# Editing a minibinder against a Dyadobacter STAS-like protein

Our target is a STAS-like domain-containing protein from Dyadobacter.

Here is its sequence: MNKLVIFDIIQSNTAAFQEEGERVFNLMADEVASGISFELSFEGIDMCSTLFLNASIGRLYRKFGQDKLSSLLNIGGISEQNKIIERAVARVIERALNPKPFQQIMDEVFETVQ

And here is the starting minibinder: MLTPQQRAVIKIKGALREMLRKIKEFLEENPDASEEEKIRFAIEPEYPFMDKVDAVFDEEFNN

A model of the two together, with the target as the first chain:
Amino acid sequence: MNKLVIFDIIQSNTAAFQEEGERVFNLMADEVASGISFELSFEGIDMCSTLFLNASIGRLYRKFGQDKLSSLLNIGGISEQNKIIERAVARVIERALNPKPFQQIMDEVFETVQ
Amino acid sequence: MLTPQQRAVIKIKGALREMLRKIKEFLEENPDASEEEKIRFAIEPEYPFMDKVDAVFDEEFNN
């Protein structure tokens, strides 16, 4: 089983940027396209943004769906004490799989900040 | 006249503005903050903001 370590990919303990999320997505997508089972590891990550998570994990679930990813993707390396990251990952997956009305509302919120 | 979707947008925009105002206040109070400190401060308020978003969705779309 291959292991993709976010810290090693982005060289930071803070996963903040959309571009970083896109890099992680591309590596995961290559594994999925090859039918290879893999782990995405949060080892060394102490904070991550919604922008990063949506660009990586959210995008992966939207592209491939739950059925395919359930047999290939394992998410690990999150400390038991870091419930914030655990909750954020779960939230992103749920929203990627059930996007309406959530996606419509959040798109409107972020397009027009006043 | 407002739909649940419209009420949710209004409430979430309000929460987002409050989050952004707090970030702005931190930056004004800490002009010497490092780049890493600025990035981490921009991320930390996302978590209570998203908890508020969840609460708004429960209020407007669940019982």
């Amino acid at each position: 089983m291959n292991k993709l370590v976010i810290f090693d990919i982005i060289q930071s303990n803070t996963a903040a940027f959309q571009e970083e999320g896109e890099r992680v997505f591309n590596l995961m997508a290559d594994e999925v396209a090859s039918g290879i089972s893999f782990e995405l590891s949060f080892e060394g990550i102490d904070m991550c943004s919604t922008l990063f998570l949506n660009a990586s994990i959210g995008r992966l679930y939207r592209k491939f769906g739950q059925d395919k990813l359930s047999s290939l993707l394992n998410i690990g390396g999150i400390s038991e004490q870091n419930k914030i990251i655990e909750r954020a990952v779960a939230r992103v997956i749920e929203r990627a799989l059930n996007p309406k009305p959530f996606q419509q509302i959040m798109d409107e919120v972020f397009e027009t900040v006043q | 006249m407002l739909t649940p979707q419209q009420r949710a947008v209004i409430k979430i925009k309000g929460a987002l503005r409050e989050m952004l105002r707090k970030i702005k206040e931190f930056l004004e109070e800490n002009p010497d903050a490092s780049e890493e400190e600025k990035i981490r401060f921009a991320i930390e308020p996302e978590y209570p903001f998203m908890d508020k978003v969840d609460a708004v969705f429960d209020e407007e779309f669940n019982n």

Every structure and outcome we discuss is predicted by computation rather than measured.

## Along the target's helices

Our first trial is p.Gln5Glu/p.Met50Glu, which in silico should sharply lower affinity for the target. In the starting design, our incumbent, binder Gln5 on helix 1 rests against target Ile105, and binder Met50 on helix 2 lies against target Arg91. You might expect glutamate to suit an arginine neighbour, yet the variant cannot be placed reliably on the target. Perhaps charge is costly where side chains pack, though either edit could be responsible.

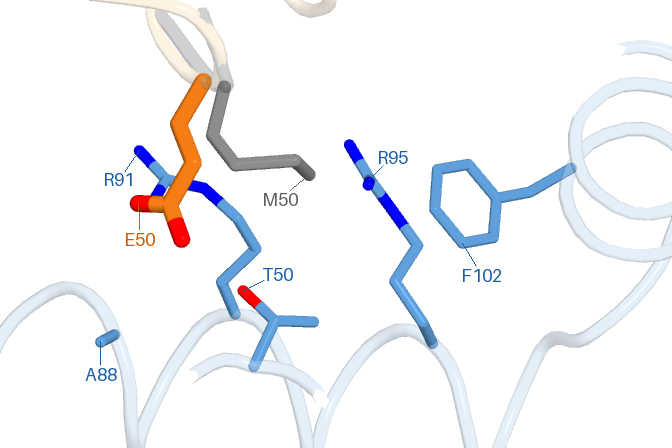
Binder edit p.Met50Glu is overlaid on the earlier pose, with the old side chain gray, the new one orange, and target residues including Arg91, Arg95 and Phe102 blue. Each close-up shows one of several predicted models, with close polar atoms joined by dashes; the description keeps to bonds found in a majority of the models.

Next, p.Glu46Lys/p.Phe57Arg likely disfavors complex formation. Binder Glu46 hydrogen-bonds to target Thr50, including its backbone, while binder Phe57 lies against target Phe102 and Ile105. Lysine cannot accept hydrogen bonds as glutamate does, and arginine brings charge to a greasy patch. Both are plausible costs, but we have no dependable pose to check.

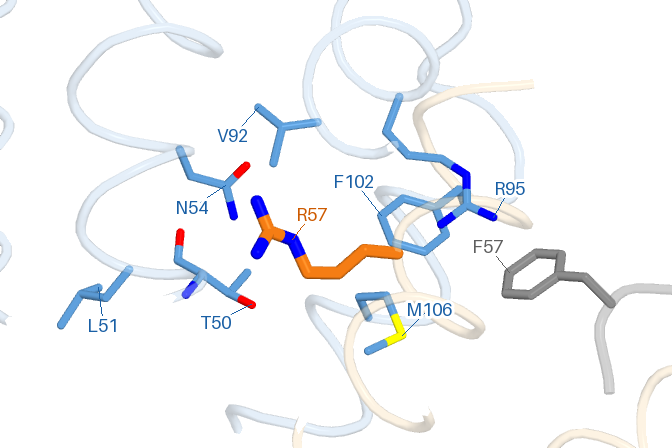
Binder edit p.Phe57Arg is overlaid on the earlier pose near target Arg95, Phe102 and Met106.

The binder bearing p.Leu16Val/p.Phe61Leu is predicted to outperform the incumbent. The partners stay the same: binder position 16 meets target Phe110, and binder position 61 meets target Ile105. Both side chains shrink while staying hydrophobic, so they may fit more comfortably, although the contacts alone don't explain the gain. We carry both edits forward.

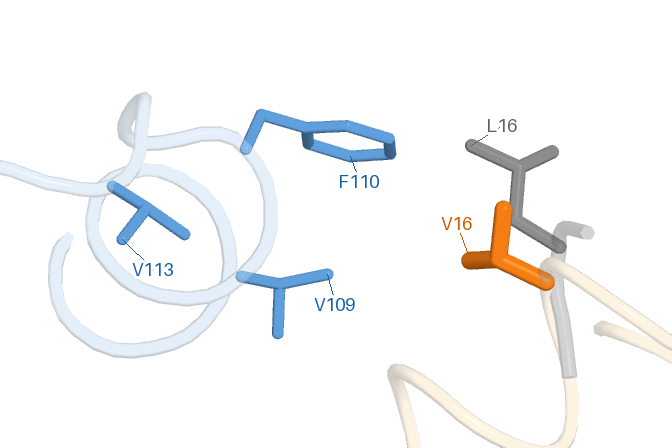
Binder edit p.Leu16Val appears beside target Val109, Phe110 and Val113.

## Around target Thr50 and the arginine patch

Variant p.Glu46Val/p.Leu61Asp behaves in the model as a badly compromised binder. Valine has no side-chain oxygen to continue binder Glu46's hydrogen bonding to target Thr50, and aspartate puts a charge where binder Leu61 touches target Ile105. No clear binding geometry emerges, and either mismatch could be the cause.

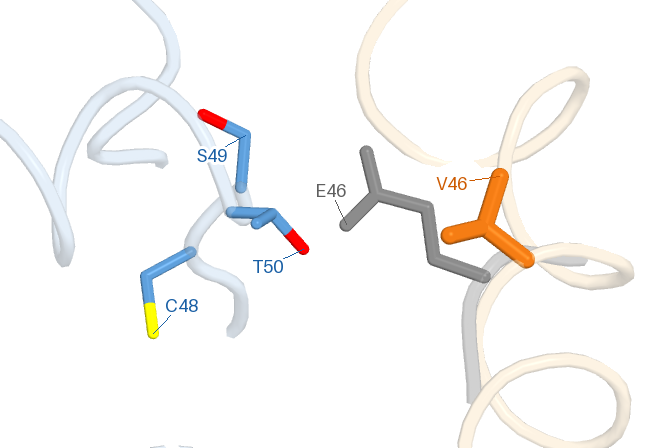
Binder edit p.Glu46Val is superimposed on the earlier pose beside target Cys48, Ser49 and Thr50.

Against the incumbent, the p.Glu46Tyr/p.Tyr47Leu variant loses heavily on predicted affinity. Binder Tyr47 hydrogen-bonds to the backbone of target Cys48 and leans on target Ile84, while binder Glu46 holds target Thr50. We have changed neighbouring hydrogen-bonding residues together, and with the new pose uncertain, we cannot divide the blame.

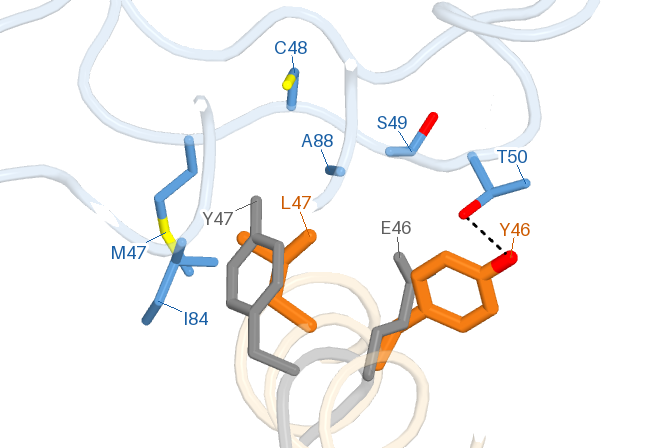
Binder edits p.Glu46Tyr/p.Tyr47Leu appear with target Cys48, Thr50 and Ile84.

We try p.Tyr47Glu/p.Asp51Tyr, and binding drops steeply, per the model. The incumbent offers Tyr47 to the target's hydrophobic Ile84, and Asp51 to the target's Arg87 and Arg91 for salt bridges. The edits effectively swap ring and acid, which plausibly suits neither surface. The variant's own contacts remain unresolved.

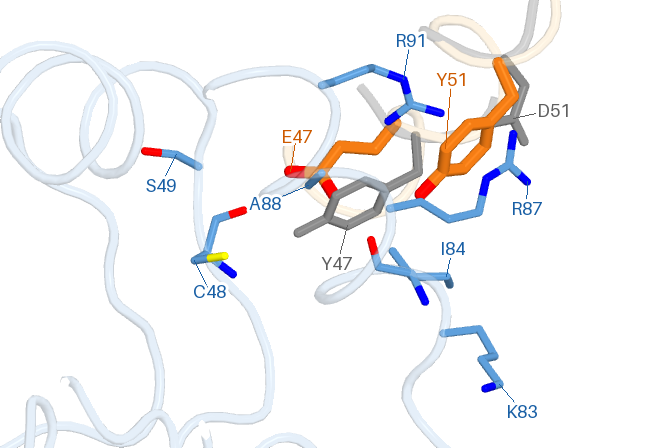
Binder edits p.Tyr47Glu/p.Asp51Tyr are laid over the earlier pose near target Cys48, Ile84, Arg87 and Arg91.

In silico, p.Asp51Ala/p.Val53Ile should lower affinity for the target. Alanine cannot pair with target Arg87 and Arg91 as binder Asp51 does. Binder Val53 only grazes target Arg95 and Phe102, so the missing charge is the more obvious suspect, but without a trustworthy pose we cannot exclude crowding by isoleucine.

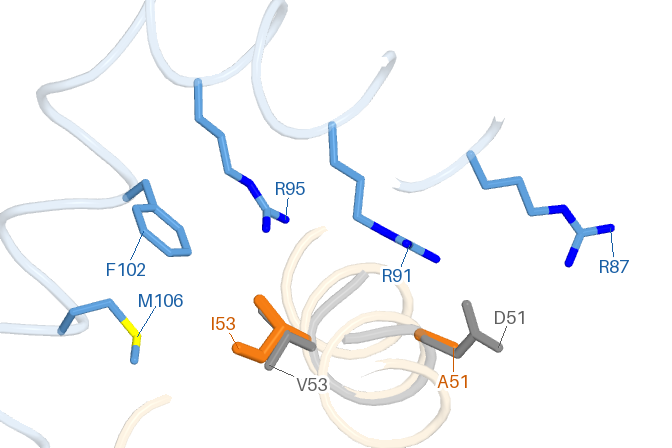
Binder edits p.Asp51Ala/p.Val53Ile are shown with target Arg87, Arg91, Arg95 and Phe102.

The pair p.Ile43Glu/p.Glu46Asn likely disfavors complex formation, and strongly. Binder Ile43 nestles among target Ala16, Met47 and Ser49, where glutamate would probably pay a price for shedding water. At binder position 46, asparagine offers target Thr50 a shorter, neutral partner. These are inferences, since the model finds no convincing arrangement for the variant.

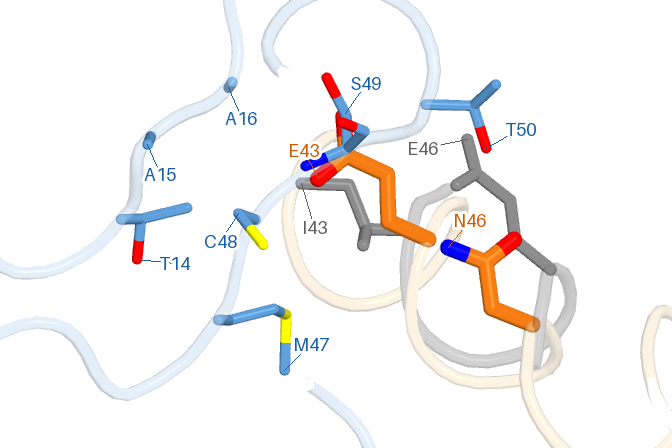
Binder edits p.Ile43Glu/p.Glu46Asn are overlaid on the earlier pose with target Ala16, Met47, Ser49 and Thr50.

## From target Val109 to the loops

The binder bearing p.Val9Tyr/p.Lys13Leu is predicted to underperform the incumbent by a wide margin. Binder Val9 fits against target Ile105, Glu108 and Val109, and binder Lys13 also touches that valine. Tyrosine may be too bulky here, or losing lysine's charge may matter beside this acidic stretch of the target. There is no reliable pose to settle it.

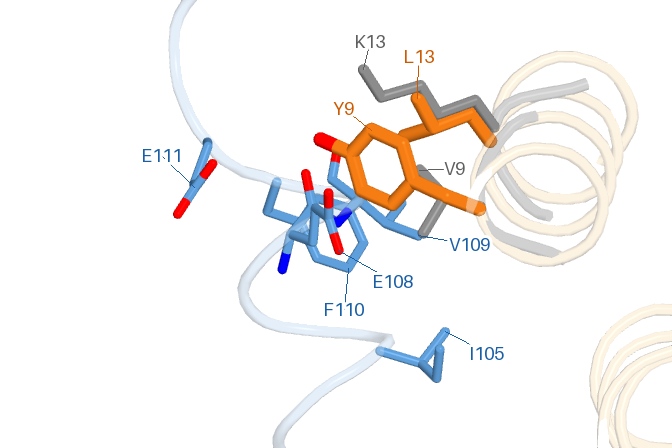
Binder edits p.Val9Tyr/p.Lys13Leu are superimposed on the earlier pose along target Ile105, Glu108 and Val109.

Variant p.Arg40Asn behaves computationally as a severely compromised binder. Binder Arg40 hydrogen-bonds to target Thr14, forms a salt bridge with target Asp46 and lies along target Met47. With asparagine, no well-defined complex emerges. Because this edit stands alone, we can assign it the loss, probably through missing reach and positive charge.

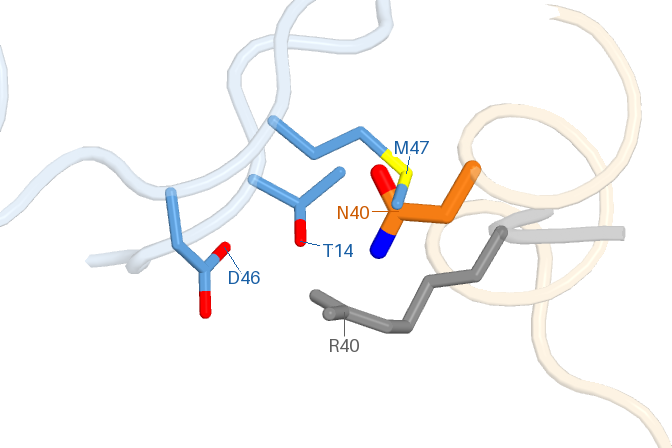
Binder edit p.Arg40Asn is laid over the earlier pose near target Thr14, Asp46 and Met47.

## The charged contacts and their surroundings

Against the incumbent, the p.Asp51Asn/p.Val53Ile variant loses on expected affinity. Asparagine keeps roughly the shape of binder Asp51 but cannot form salt bridges with target Arg87 and Arg91, and the pose is again uncertain. That fits a need for negative charge. Notice, though, that p.Val53Ile accompanies both the alanine and the asparagine, so it remains a suspect too.

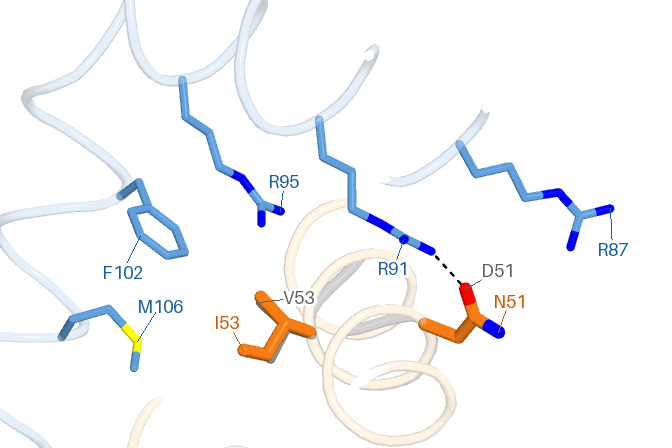
Binder edits p.Asp51Asn/p.Val53Ile appear near target Arg87, Arg91, Arg95 and Phe102.

We try p.Arg40Phe/p.Glu46Pro, and modelled binding falls sharply. Phenylalanine cannot reproduce binder Arg40's polar contacts with target Thr14 and Asp46. Proline gives up the carboxylate facing target Thr50 and may also kink the binder's second helix. We get no credible placement for this variant.

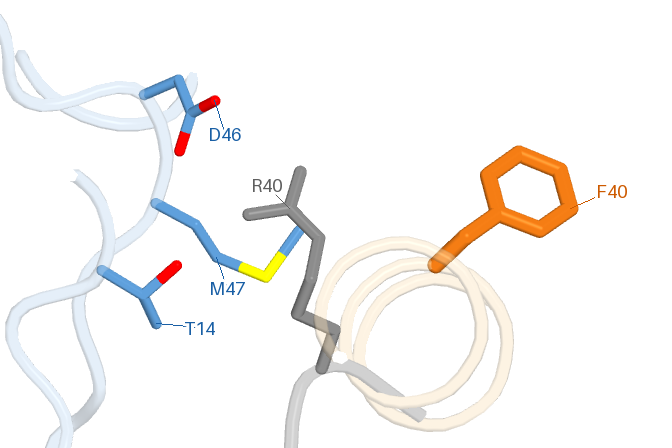
Binder edit p.Arg40Phe is overlaid on the earlier pose beside target Thr14, Asp46 and Met47.

In silico, p.Gln5His/p.Met50Gln should raise affinity for the target. Binder His5 keeps the incumbent's contact with target Ile105 and hydrogen bond to target Glu108, and now also rests against that glutamate. Binder Gln50 stays against target Arg91 and trades methionine's contact with target Phe102 for a hydrogen bond to target Arg95. Elsewhere, binder Val53 settles onto target Phe102, while binder Val9 leaves target Ile105. Compare the glutamates in our first trial: neutral polar groups seem preferable at one or both positions. Both edits join the incumbent.

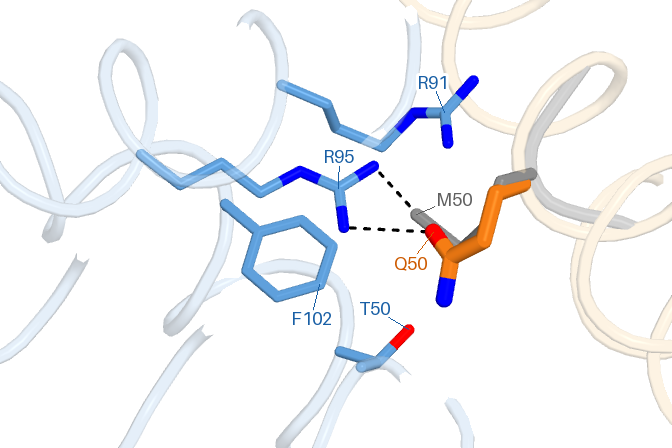
Binder edit p.Met50Gln is shown among target Thr50, Arg91, Arg95 and Phe102.

Next, p.Ile12Asn/p.Gln50Asn likely disfavors complex formation to a large degree. Binder Ile12 lies against target Met106 and Val109, a hydrophobic surface with little to offer an amide. Shortening binder Gln50 may also put target Arg95 out of reach. The variant's position is too uncertain to confirm either idea.

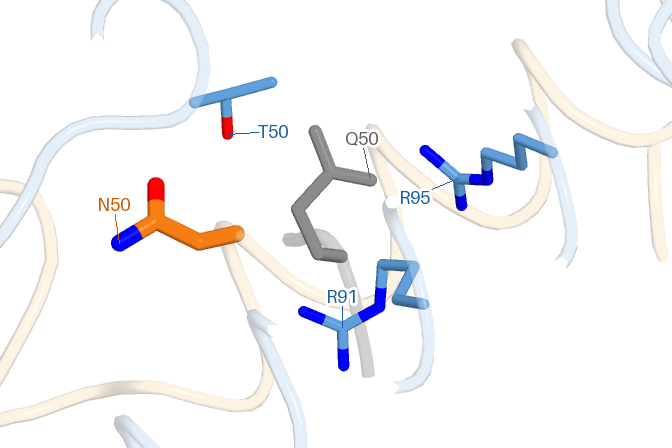
Binder edit p.Gln50Asn is superimposed on the earlier pose with target Thr50, Arg91 and Arg95.

## The binder's helices and the rim of the interface

The binder bearing p.Pro45Ala is predicted to outperform the incumbent. Neither residue makes a lasting contact with the target. Proline lacks the backbone hydrogen that a regular helix uses, so alanine may steady helix 2 amid its contacting residues. That is an inference; what we see is binder Val9 regaining target Ile105 and binder Val53 slipping off target Phe102. We keep the alanine.

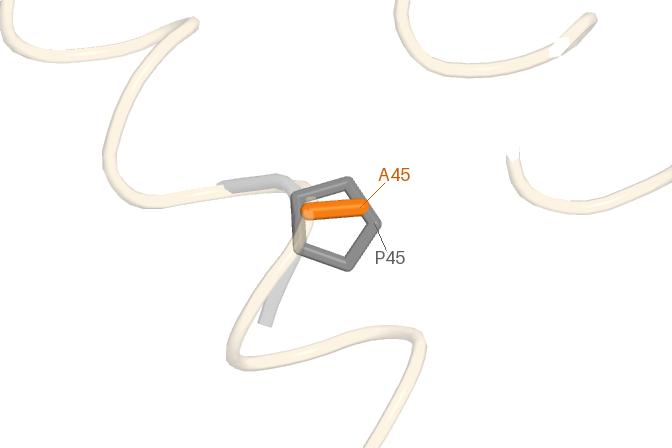
Binder edit p.Pro45Ala is shown with no target residue near enough to draw.

Variant p.Ala15Leu/p.Glu44Arg behaves in the model as roughly equivalent to the incumbent. Binder position 15 has no persistent target partner before or after, and binder position 44 touches target Met47 with either charge. That contact may depend mainly on the side chain's carbon stem. Neither edit is kept.

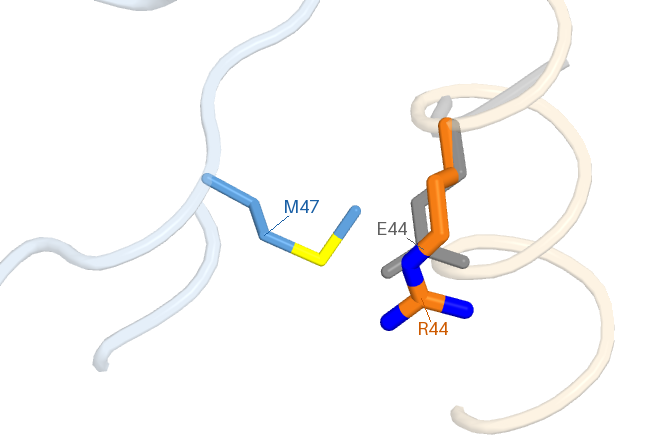
Binder edit p.Glu44Arg appears beside target Met47.

## The contact face of helix 2

Against the incumbent, the p.Glu46Asp/p.Phe57Tyr variant loses on computed affinity. Binder Asp46 still hydrogen-bonds to target Thr50, but lacks glutamate's backbone bond and packing there. Binder Tyr57 keeps target Pro101 while losing target Phe102 and Ile105, although binder Val53 picks up that phenylalanine. Even these conservative edits thin the contacts at both sites, which plausibly explains the decline.

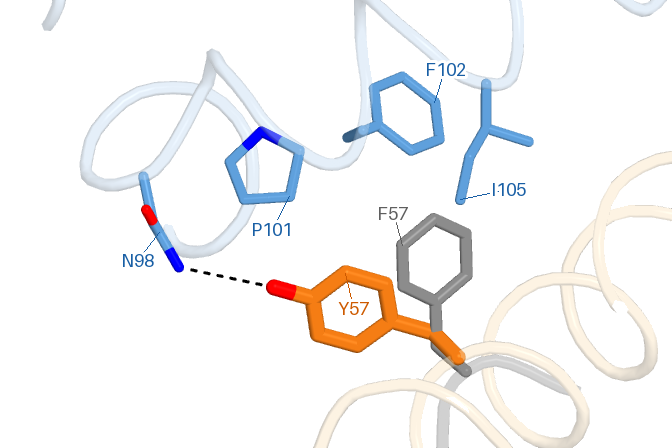
Binder edit p.Phe57Tyr is shown with target Asn98, Pro101, Phe102 and Ile105.

We try p.Arg40His/p.Leu61His, and binding drops a long way, per the model. Binder His40 preserves the hydrogen bond to target Thr14 and the contact with target Met47, but the salt bridge to target Asp46 is gone. Binder His61 merely brushes target Ile105. Meanwhile, binder Ile43 loses target Ala16, and binder Val53 gains target Phe102. Charge at binder position 40 again looks valuable, though the other histidine may share the blame.

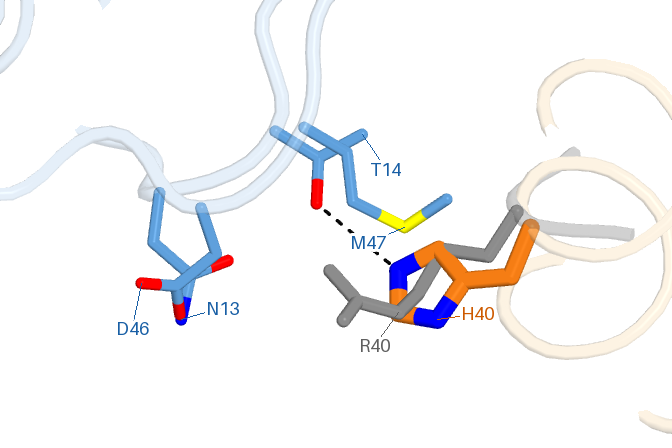
Binder edit p.Arg40His appears with target Asn13, Thr14, Asp46 and Met47.

In silico, p.Tyr47Leu/p.Pro48Val should raise affinity for the target. Binder Leu47 gives up tyrosine's hydrogen bond to target Cys48 and only skims target Ile84 and its surroundings, while binder position 48 has no stable contact either way. Binder Glu44 leaves target Met47, and binder Glu46 loses its packing and backbone bond with target Thr50. In return, binder Phe49 meets target Met106, and binder Val53 meets target Phe102.

That exchange doesn't readily explain a gain. Removing another proline may improve the helix, but no trial isolates it. We also learn that Leu47 is acceptable here, so its earlier poor showing may reflect the accompanying p.Glu46Tyr or the prolines then present. Both edits are carried forward.

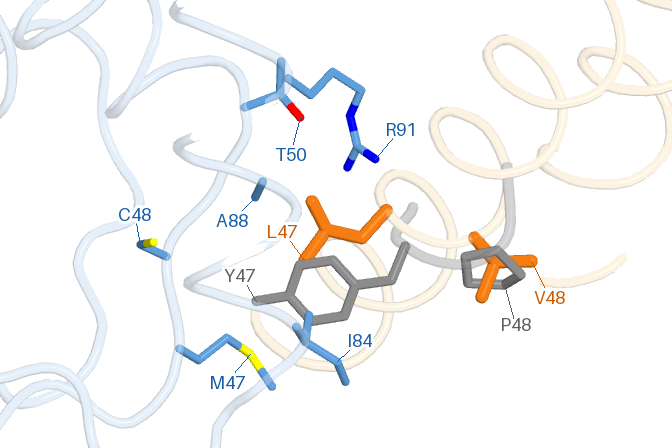
Binder edits p.Tyr47Leu/p.Pro48Val are shown near target Cys48, Thr50, Ile84, Ala88 and Arg91.

## The whole interface

That gives us our best design, p.Gln5His/p.Leu16Val/p.Pro45Ala/p.Tyr47Leu/p.Pro48Val/p.Met50Gln/p.Phe61Leu. It is predicted to be far better than the start, and its interface is modelled with confidence.

Here is its sequence: MLTPHQRAVIKIKGAVREMLRKIKEFLEENPDASEEEKIRFAIEAELVFQDKVDAVFDEELNN

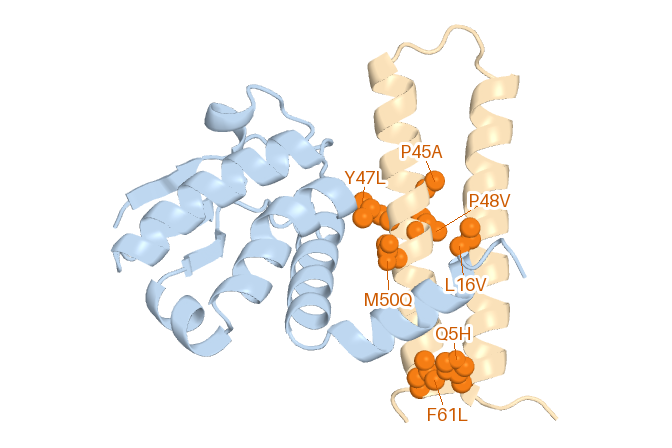
The final complex shows the target in pale blue and the binder in pale orange, with side chains that differ from the start as orange spheres.

So what does this target want? Around its loops, the predictions favor a long, positive side chain at binder position 40, where arginine reaches target Thr14 and Asp46. Nearby, they favor hydrophobic binder Ile43 against target Ala16 and Met47, and binder Glu46 hydrogen-bonding to target Thr50. Every variant replacing that glutamate fares worse, though each carries a second edit.

Facing target Arg87, Arg91 and Arg95, the favored binder presents acidic Asp51 and Asp54 with neutral, polar Gln50. Along the target helix from Pro101 to Phe110, it presents the hydrophobic side chains Val9, Ile12, Val16, Phe49, Val53, Phe57 and Leu61, while its His5 bonds to target Glu108. Binder Phe49 and Asp54 are never edited, so their case rests on modelled contacts alone.

The predictions discourage shortening binder Arg40, placing charged or polar groups on the hydrophobic contacts, and assuming that any acid near an arginine will help. Most of this evidence comes from paired edits, so hold individual assignments loosely. Finally, look beyond the residues that touch the target: the predictions favor a second helix without prolines at binder positions 45 and 48, most clearly at 45.